# Mutating a minibinder against Fusobacterium 8-oxo-dGTP diphosphatase

The target is 8-oxo-dGTP diphosphatase from Fusobacterium.

Target sequence: MKKHLQVVGAMLVNKEGRILSTLRPLGKKLGNYWEFPGGKVEPGETKEEAVVREILEELDCHIEVEKEVGENTLDYGDVIITLTVFQCRMKDEVTVKEHDAFVWIKPENLLSLVWAPVDIPILEKIVEEKKGE

Starting binder: EIILDDNAKEVRDFDLKGVRITLKVELDEKTGALIIDLKFVDKDGKTLDFTVIAKGDFELIVRFDDNTFEFRFRRKR

Co-folded model of the target and the binder:
């Protein structure tokens, strides 16, 4: 039976206007792809609660969810992933924990990195919206 | 393959496919992570820059000027 997972990600912007991305570890499924920090929605959580929890767990950073940026669903063959990305305000500094690497990158340069396929349509939305501003 | 040294601040310059690539590495002593600043400059002066924070080995793939650049970073221990 094919699983359908709800996943959330955070668009975190620093004072310089750069967006945070984390690198999936080598040797894991879809390793060496960039993605928004986040994780799976747990039973009994809202998507907003999940993103707050995941960012605190992964980055030791308290956030306030501001708005939904975008959502995309991709069938990876053995699992279907729906990713919802939220723009969030950081209340603390981000702390590197167990991730091998992360990057701060300007919005206009987002697509110079290789992102997980499910993230790409959301990134295109972010880039297009920045042009409209 | 790029080998990074915890004890040395490094600056490296590359010229690949007409793109000048500058790599600057520093150690963040608080976290033990390496701070890796990358800058790509093409013949016309177009630039791409970003900062990678890394605690371990990683591969970096960058698209710039219709080229794809692949770097393999290994941390010397």
């Amino acid at each position: 039976m094919k699983k359908h997972l709800q996943v959330v990600g955070a668009m975190l912007v620093n004072k310089e206007g750069r967006i945070l991305s984390t690198l999936r570890p080598l040797g894991k499924k879809l390793g060496n792809y960039w993605e928004f920090p986040g994780g799976k929605v747990e039973p009994g959580e809202t998507k907003e609660e999940a993103v707050v929890r995941e960012i605190l767990e992964e980055l030791d950073c308290h956030i306030e969810v501001e708005k939904e940026v975008g959502e995309n669903t991709l069938d990876y063959g053995d699992v279907i992933i729906t990713l919802t990305v939220f723009q969030c305000r950081m209340k603390d500094e981000v702390t590197v924990k167990e991730h091998d690497a992360f990057v701060w990158i300007k919005p206009e340069n987002l697509l110079s990195l290789v992102w997980a396929p499910v993230d790409i349509p959301i990134l295109e939305k972010i880039v297009e919206e920045k042009k409209g501003e | 393959e790029i080998i990074l040294d915890d004890n040395a601040k490094e600056v490296r310059d590359f010229d690949l496919k007409g793109v000048r690539i500058t790599l600057k590495v520093e150690l963040d002593e608080k976290t033990g992570a390496l701070i890796i600043d990358l800058k790509f400059v093409d013949k016309d002066g177009k630039t791409l820059d970003f900062t990678v924070i890394a605690k371990g080995d990683f591969e970096l793939i960058v698209r710039f000027d219709d080229n794809t650049f692949e770097f393999r970073f290994r941390r010397k221990r």

Every structure and binding outcome here comes from computational prediction, and nothing has been measured.

## Trial 1: Glu59 and Leu60

With binder glutamate 59 changed to threonine and leucine 60 to glutamine, predicted binding parallels that of the parent, the best design so far. In the parent, these strand 6 residues rest against target Leu26 and Trp34, respectively. Thr59 only grazes target Leu23 and Asn32, and Gln60 brushes Trp34 and Leu113. Neither original packing contact seems essential, but without a gain, the starting design remains the parent.

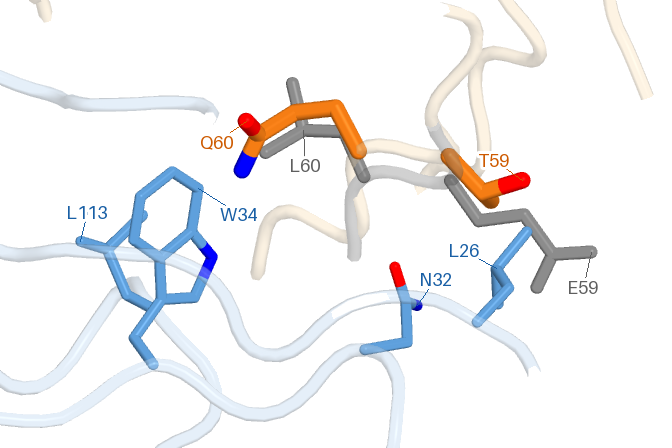
Glutamate 59 to threonine and leucine 60 to glutamine, with old side chains in gray, new ones in orange, and target Leu26, Asn32, Trp34 and Leu113 in blue. Throughout, dashed lines are the polar contacts of just the one model drawn; the text follows the consensus of the predictions, so the two can differ.

## Trial 2: Asp49

Mutating aspartate 49 to threonine greatly diminishes predicted binding. Asp49, on binder strand 5, forms salt bridges with target Arg18 and Lys106. Neutral threonine cannot balance those positive charges, and the variant finds no reliable position on the target. The charge pairing looks like an anchor.

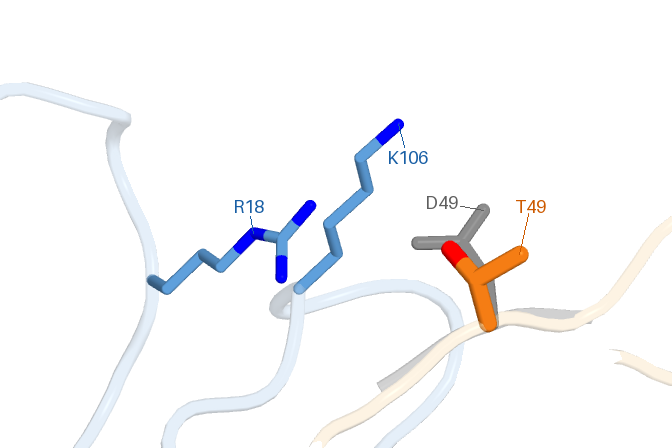
Aspartate 49 to threonine, beside target Arg18 and Lys106.

## Trial 3: Phe50 and Ile53

Changing phenylalanine 50 to valine and isoleucine 53 to phenylalanine appears highly detrimental to modelled binding. On strand 5, the parent's Phe50 sits against a hydrophobic patch of target Val103, Ile105 and Leu113. Ile53 touches target Val96 and Phe102 and shares a backbone hydrogen bond with the latter. The variant cannot be placed with confidence, and either the smaller residue at 50 or the larger one at 53 could be responsible.

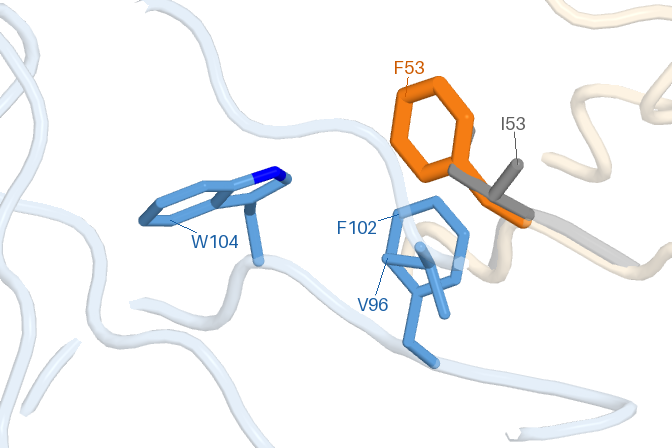
Isoleucine 53 to phenylalanine, with target Val96, Phe102 and Trp104.

## Trial 4: Lys55

When lysine 55 becomes valine, the binder's predicted affinity is preserved. This loop residue gives up its packing against target Val96 but keeps its backbone hydrogen bond to Asp100. That bond needs no side-chain atoms, which may explain why the long, charged lysine is dispensable. The mutation is not carried forward.

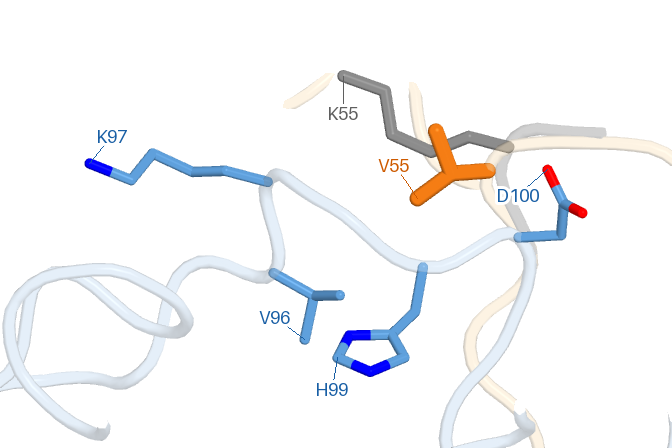
Lysine 55 to valine, near target Val96, Lys97, His99 and Asp100.

## Trial 5: Phe50

The phenylalanine 50 to isoleucine variant falls far short of the parent in predicted binding. No convincing complex forms, and this time a single mutation is responsible. Isoleucine is hydrophobic too, so greasiness alone is not enough for target Val103, Ile105 and Leu113. The patch probably needs the reach and flat face of the ring.

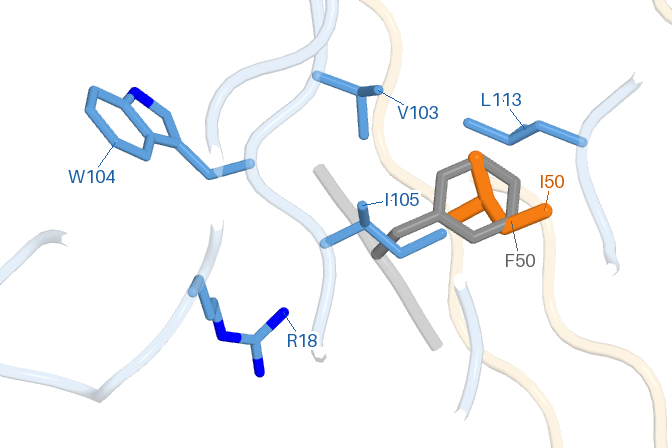
Phenylalanine 50 to isoleucine, among target Arg18, Val103, Trp104, Ile105 and Leu113.

## Trial 6: Ala54

Mutating alanine 54 to methionine leaves computed binding about the same. The alanine's methyl group, on strand 5, lies against target Ala101, whereas methionine only skims Asp100. The longer side chain seems to be accommodated without finding anything to fill, and the parent keeps alanine.

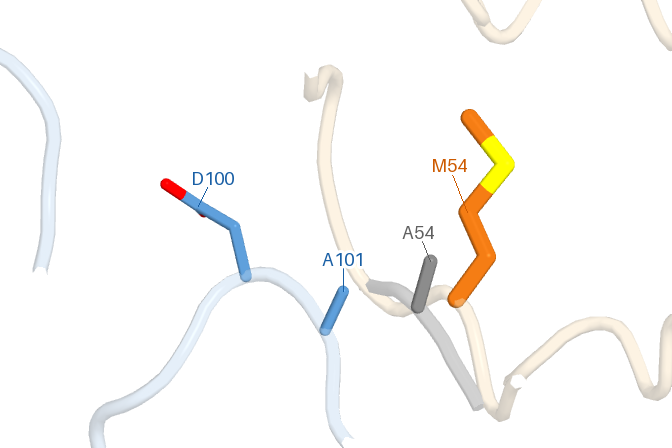
Alanine 54 to methionine, next to target Asp100 and Ala101.

## Trial 7: Ile53

Changing isoleucine 53 to threonine appears detrimental to predicted binding. Thr53 retains the backbone hydrogen bond and packing with target Phe102 but no longer reaches Val96. Elsewhere, binder Thr51 loses its backbone bond to target Trp104, while binder Glu59 gains one to Asn32. A smaller, more polar side chain may seat strand 5 less securely along the target's strand.

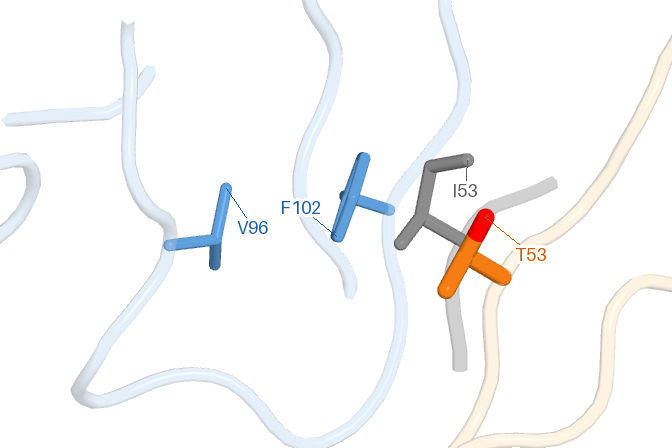
Isoleucine 53 to threonine, with target Val96 and Phe102.

## Trial 8: Leu48

When leucine 48 becomes isoleucine, expected affinity holds steady. Leu48, on strand 5, leans on Asn109 and Ser112 in a target helix, and isoleucine keeps only the Asn109 contact. A hydrophobic residue of the same size seems to serve about as well, and the parent is unchanged.

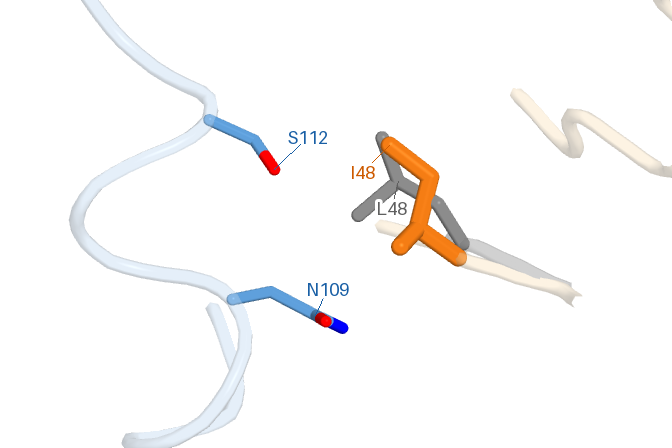
Leucine 48 to isoleucine, beside target Asn109 and Ser112.

## Trial 9: Ile53 and Phe64

The variant combining isoleucine 53 to threonine with phenylalanine 64 to leucine is predicted to underperform the parent by a wide margin. It has no dependable bound arrangement. Thr53 alone does less harm and still contacts target Phe102, so Leu64 seems to add to the damage. Binder Phe64, on strand 6, has no lasting contact with the target and may instead support the binder's own fold.

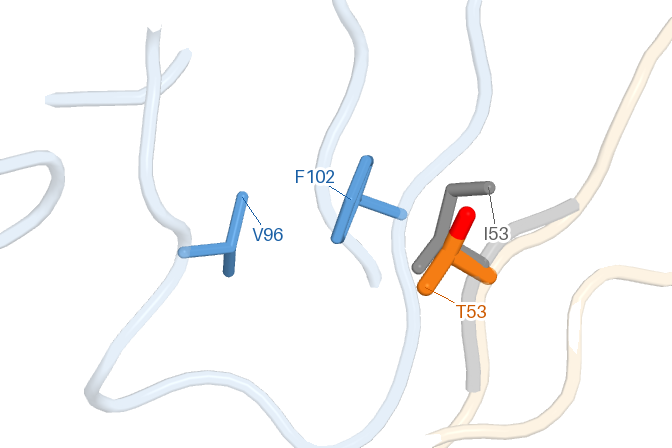
The isoleucine 53 to threonine mutation of this pair, near target Val96 and Phe102.

## Trial 10: Leu48 and Ile61

Mutating leucine 48 to phenylalanine and isoleucine 61 to leucine sharply diminishes modelled binding. In the parent, Leu48 meets target Asn109 and Ser112, and Ile61 on strand 6 meets target Val114. The variant's placement is uncertain. A ring may crowd the target helix, or leucine's different branching may fit Val114 poorly, but neither mutation is tested alone.

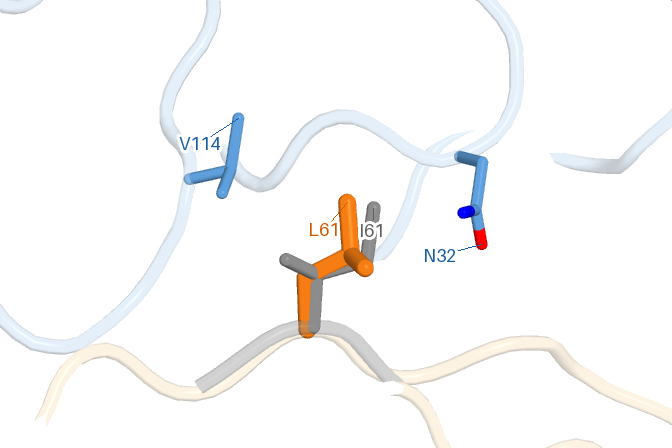
Isoleucine 61 to leucine, with the variant overlaid on the parent's pose near target Asn32 and Val114.

## Trial 11: Arg72

Changing arginine 72 to proline appears highly beneficial to predicted binding, and this variant becomes the parent. Position 72 lies on binder strand 7, where neither residue keeps contact with the target. At the interface, binder Glu59 gains a backbone hydrogen bond to target Asn32, and binder Leu60 eases away from Trp34.

These shifts do not explain so large a gain. Proline restricts the backbone and removes a hydrogen bond donor, so it might act by reshaping the binder's sheet.

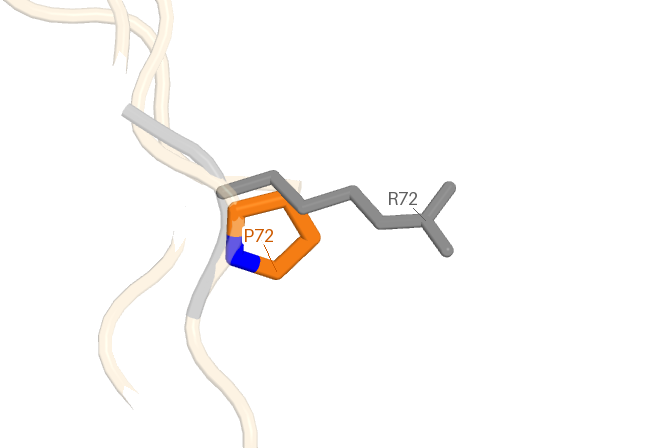
Arginine 72 to proline, with no target residue near enough to show.

## Trial 12: Gly56

When glycine 56 becomes asparagine in the Pro72 parent, predicted affinity slips. This loop position keeps its backbone hydrogen bond to target Asp100, and asparagine adds both hydrogen bonding and packing with that residue. The contacts therefore do not account for the loss. Perhaps the loop prefers a backbone shape that glycine adopts more easily.

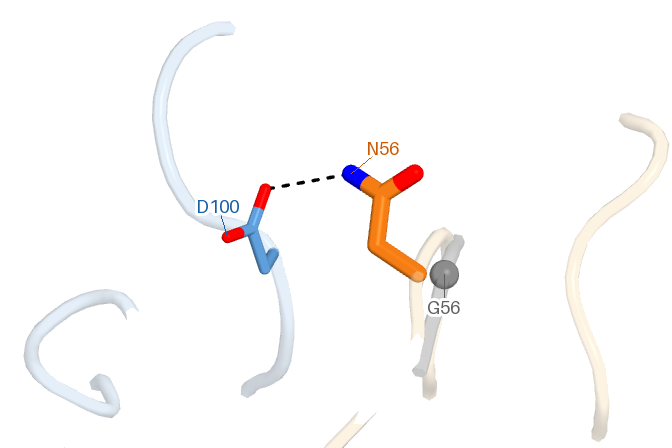
Glycine 56 to asparagine, beside target Asp100.

## Trial 13: Phe50 and Asp57

The variant with phenylalanine 50 to serine and aspartate 57 to leucine trails far behind the parent in computed binding. The binder docks differently, with Ser50 hydrogen bonding to target Asn109 and the backbone of Glu108 instead of covering Val103, Ile105 and Leu113. In the binder's loop, Leu57 loses the aspartate's faint contacts with target Leu26 and Asp100. Trial 5 makes the missing ring the likelier cause, though Leu57 may contribute.

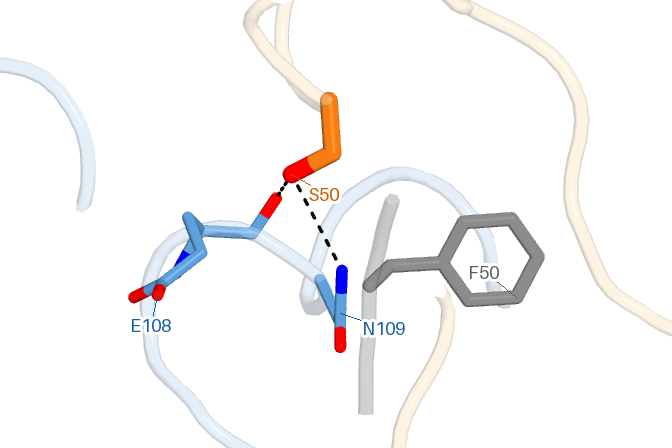
Phenylalanine 50 to serine, with the parent overlaid on the variant's pose near target Glu108 and Asn109.

## Trial 14: Leu48 and Ala54

Mutating leucine 48 to histidine and alanine 54 to phenylalanine leaves predicted binding much diminished. The parent's Leu48 rests on target Asn109 and Ser112, while its Ala54 now just brushes Asp100 and Ala101. With rings at both positions, no credible complex emerges. Isoleucine at 48 and flexible methionine at 54 are tolerated in earlier trials, so rigid bulk at either site may be the trouble.

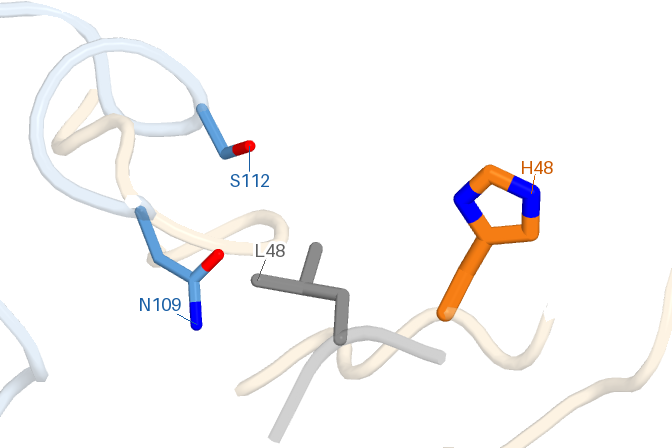
Leucine 48 to histidine, with the variant superimposed on the parent's pose beside target Asn109 and Ser112.

## Trial 15: Ile53 and Asp57

Changing isoleucine 53 to tyrosine and aspartate 57 to glutamate appears harmful to modelled binding. Tyr53 keeps the backbone bond and packing with target Phe102, and Glu57 grazes target Leu26 and Asp100 as aspartate does. Farther along strand 5, however, binder Asp49 loses its salt bridge to target Lys106. The larger tyrosine may nudge the strand, although the two mutations cannot be separated here.

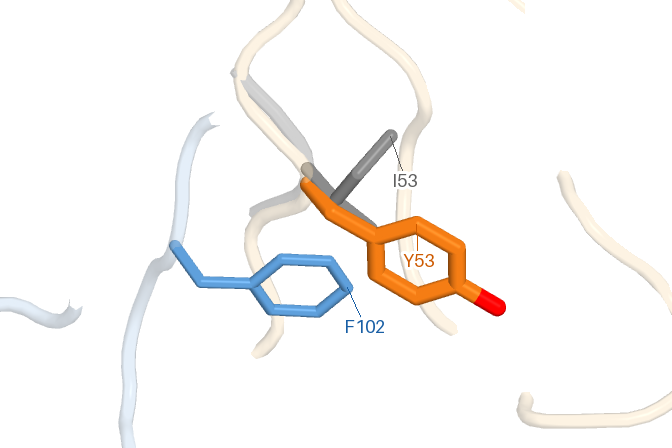
Isoleucine 53 to tyrosine, next to target Phe102.

## Trial 16: Leu48 and Leu60

When leucine 48 becomes asparagine and leucine 60 becomes arginine, expected affinity drops. Asn48 hydrogen bonds to target Asn109 and Ser112, and Arg60 trades light contact with target Trp34 and Leu113 for a backbone hydrogen bond to Asn32. Binder Thr47 also gains a backbone bond to target Asn109, while binder Val52 and Ile61 engage Trp34.

In exchange, binder Asp49 loses its salt bridges to target Arg18 and Lys106, and binder Thr51 loses its backbone bond to Trp104. The new contacts apparently cannot make up for these.

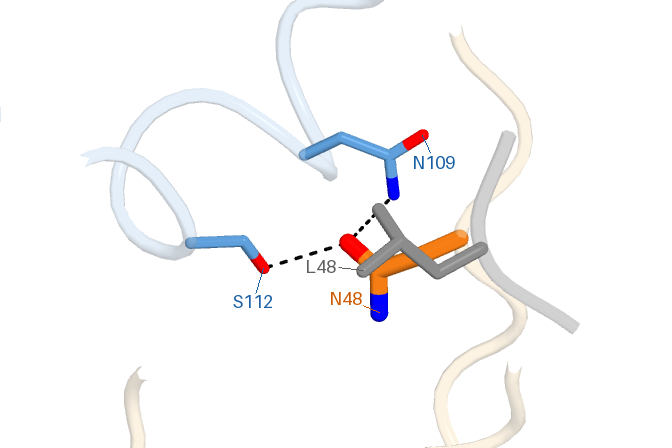
Leucine 48 to asparagine, with target Asn109 and Ser112.

## Trial 17: Ile61 and Arg63

The variant with isoleucine 61 to tryptophan and arginine 63 to leucine outperforms the parent in predicted binding, and both strand 6 mutations are kept. Trp61 holds on to target Val114 and also reaches Asn32. Leu63 preserves the arginine's backbone hydrogen bonds and packing with target Ser112 while adding contact with Val114. Binder Ile53, Ala54 and Leu60 also settle back against target Val96, Ala101 and Trp34, respectively. Fuller hydrophobic cover around Val114 is a plausible reason, with the credit belonging to the pair.

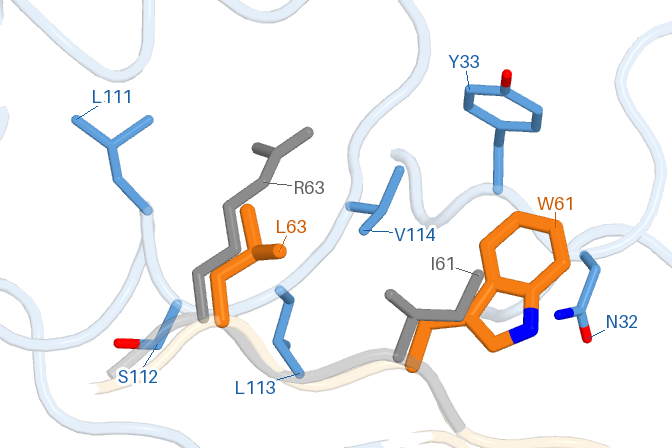
Isoleucine 61 to tryptophan and arginine 63 to leucine, among target Asn32, Tyr33, Leu111, Ser112, Leu113 and Val114.

## What this target wants from a binder

The best design carries arginine 72 to proline, isoleucine 61 to tryptophan and arginine 63 to leucine. It is predicted to bind far better than the starting design, with a confidently modelled interface.

Final binder: EIILDDNAKEVRDFDLKGVRITLKVELDEKTGALIIDLKFVDKDGKTLDFTVIAKGDFELWVLFDDNTFEFPFRRKR

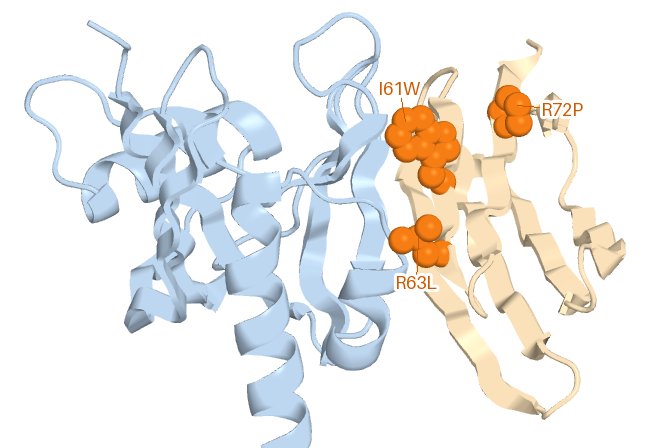
The final complex, with the target in pale blue, the binder in pale orange and side chains that differ from the start as orange spheres.

The predictions favor a binder whose strand 5 pairs with the target's backbone, through Thr51 to target Trp104 and Ile53 to target Phe102. Along that strand, they favor aspartate at 49 for target Arg18 and Lys106, phenylalanine at 50 for Val103 and Ile105, isoleucine at 53 for Val96, and a medium-sized aliphatic residue at 48 against the target helix.

On strand 6, they favor hydrophobic Trp61 and Leu63 together around target Val114, with the backbone at 63 bonded to Ser112. Glycine at 56 and proline at 72 are also preferred, possibly for their effects on backbone shape. Binder positions 54, 55, 59 and 60 allow some variation.

The predictions argue against removing the charge at 49, giving up the ring at 50 or putting a small polar residue at 53. More tentatively, since the evidence comes from paired mutations, they disfavor rings at 48, 53 and 54 and the loss of binder Phe64. They also give no reason to add hydrogen bonds at the expense of the salt bridges and strand pairing.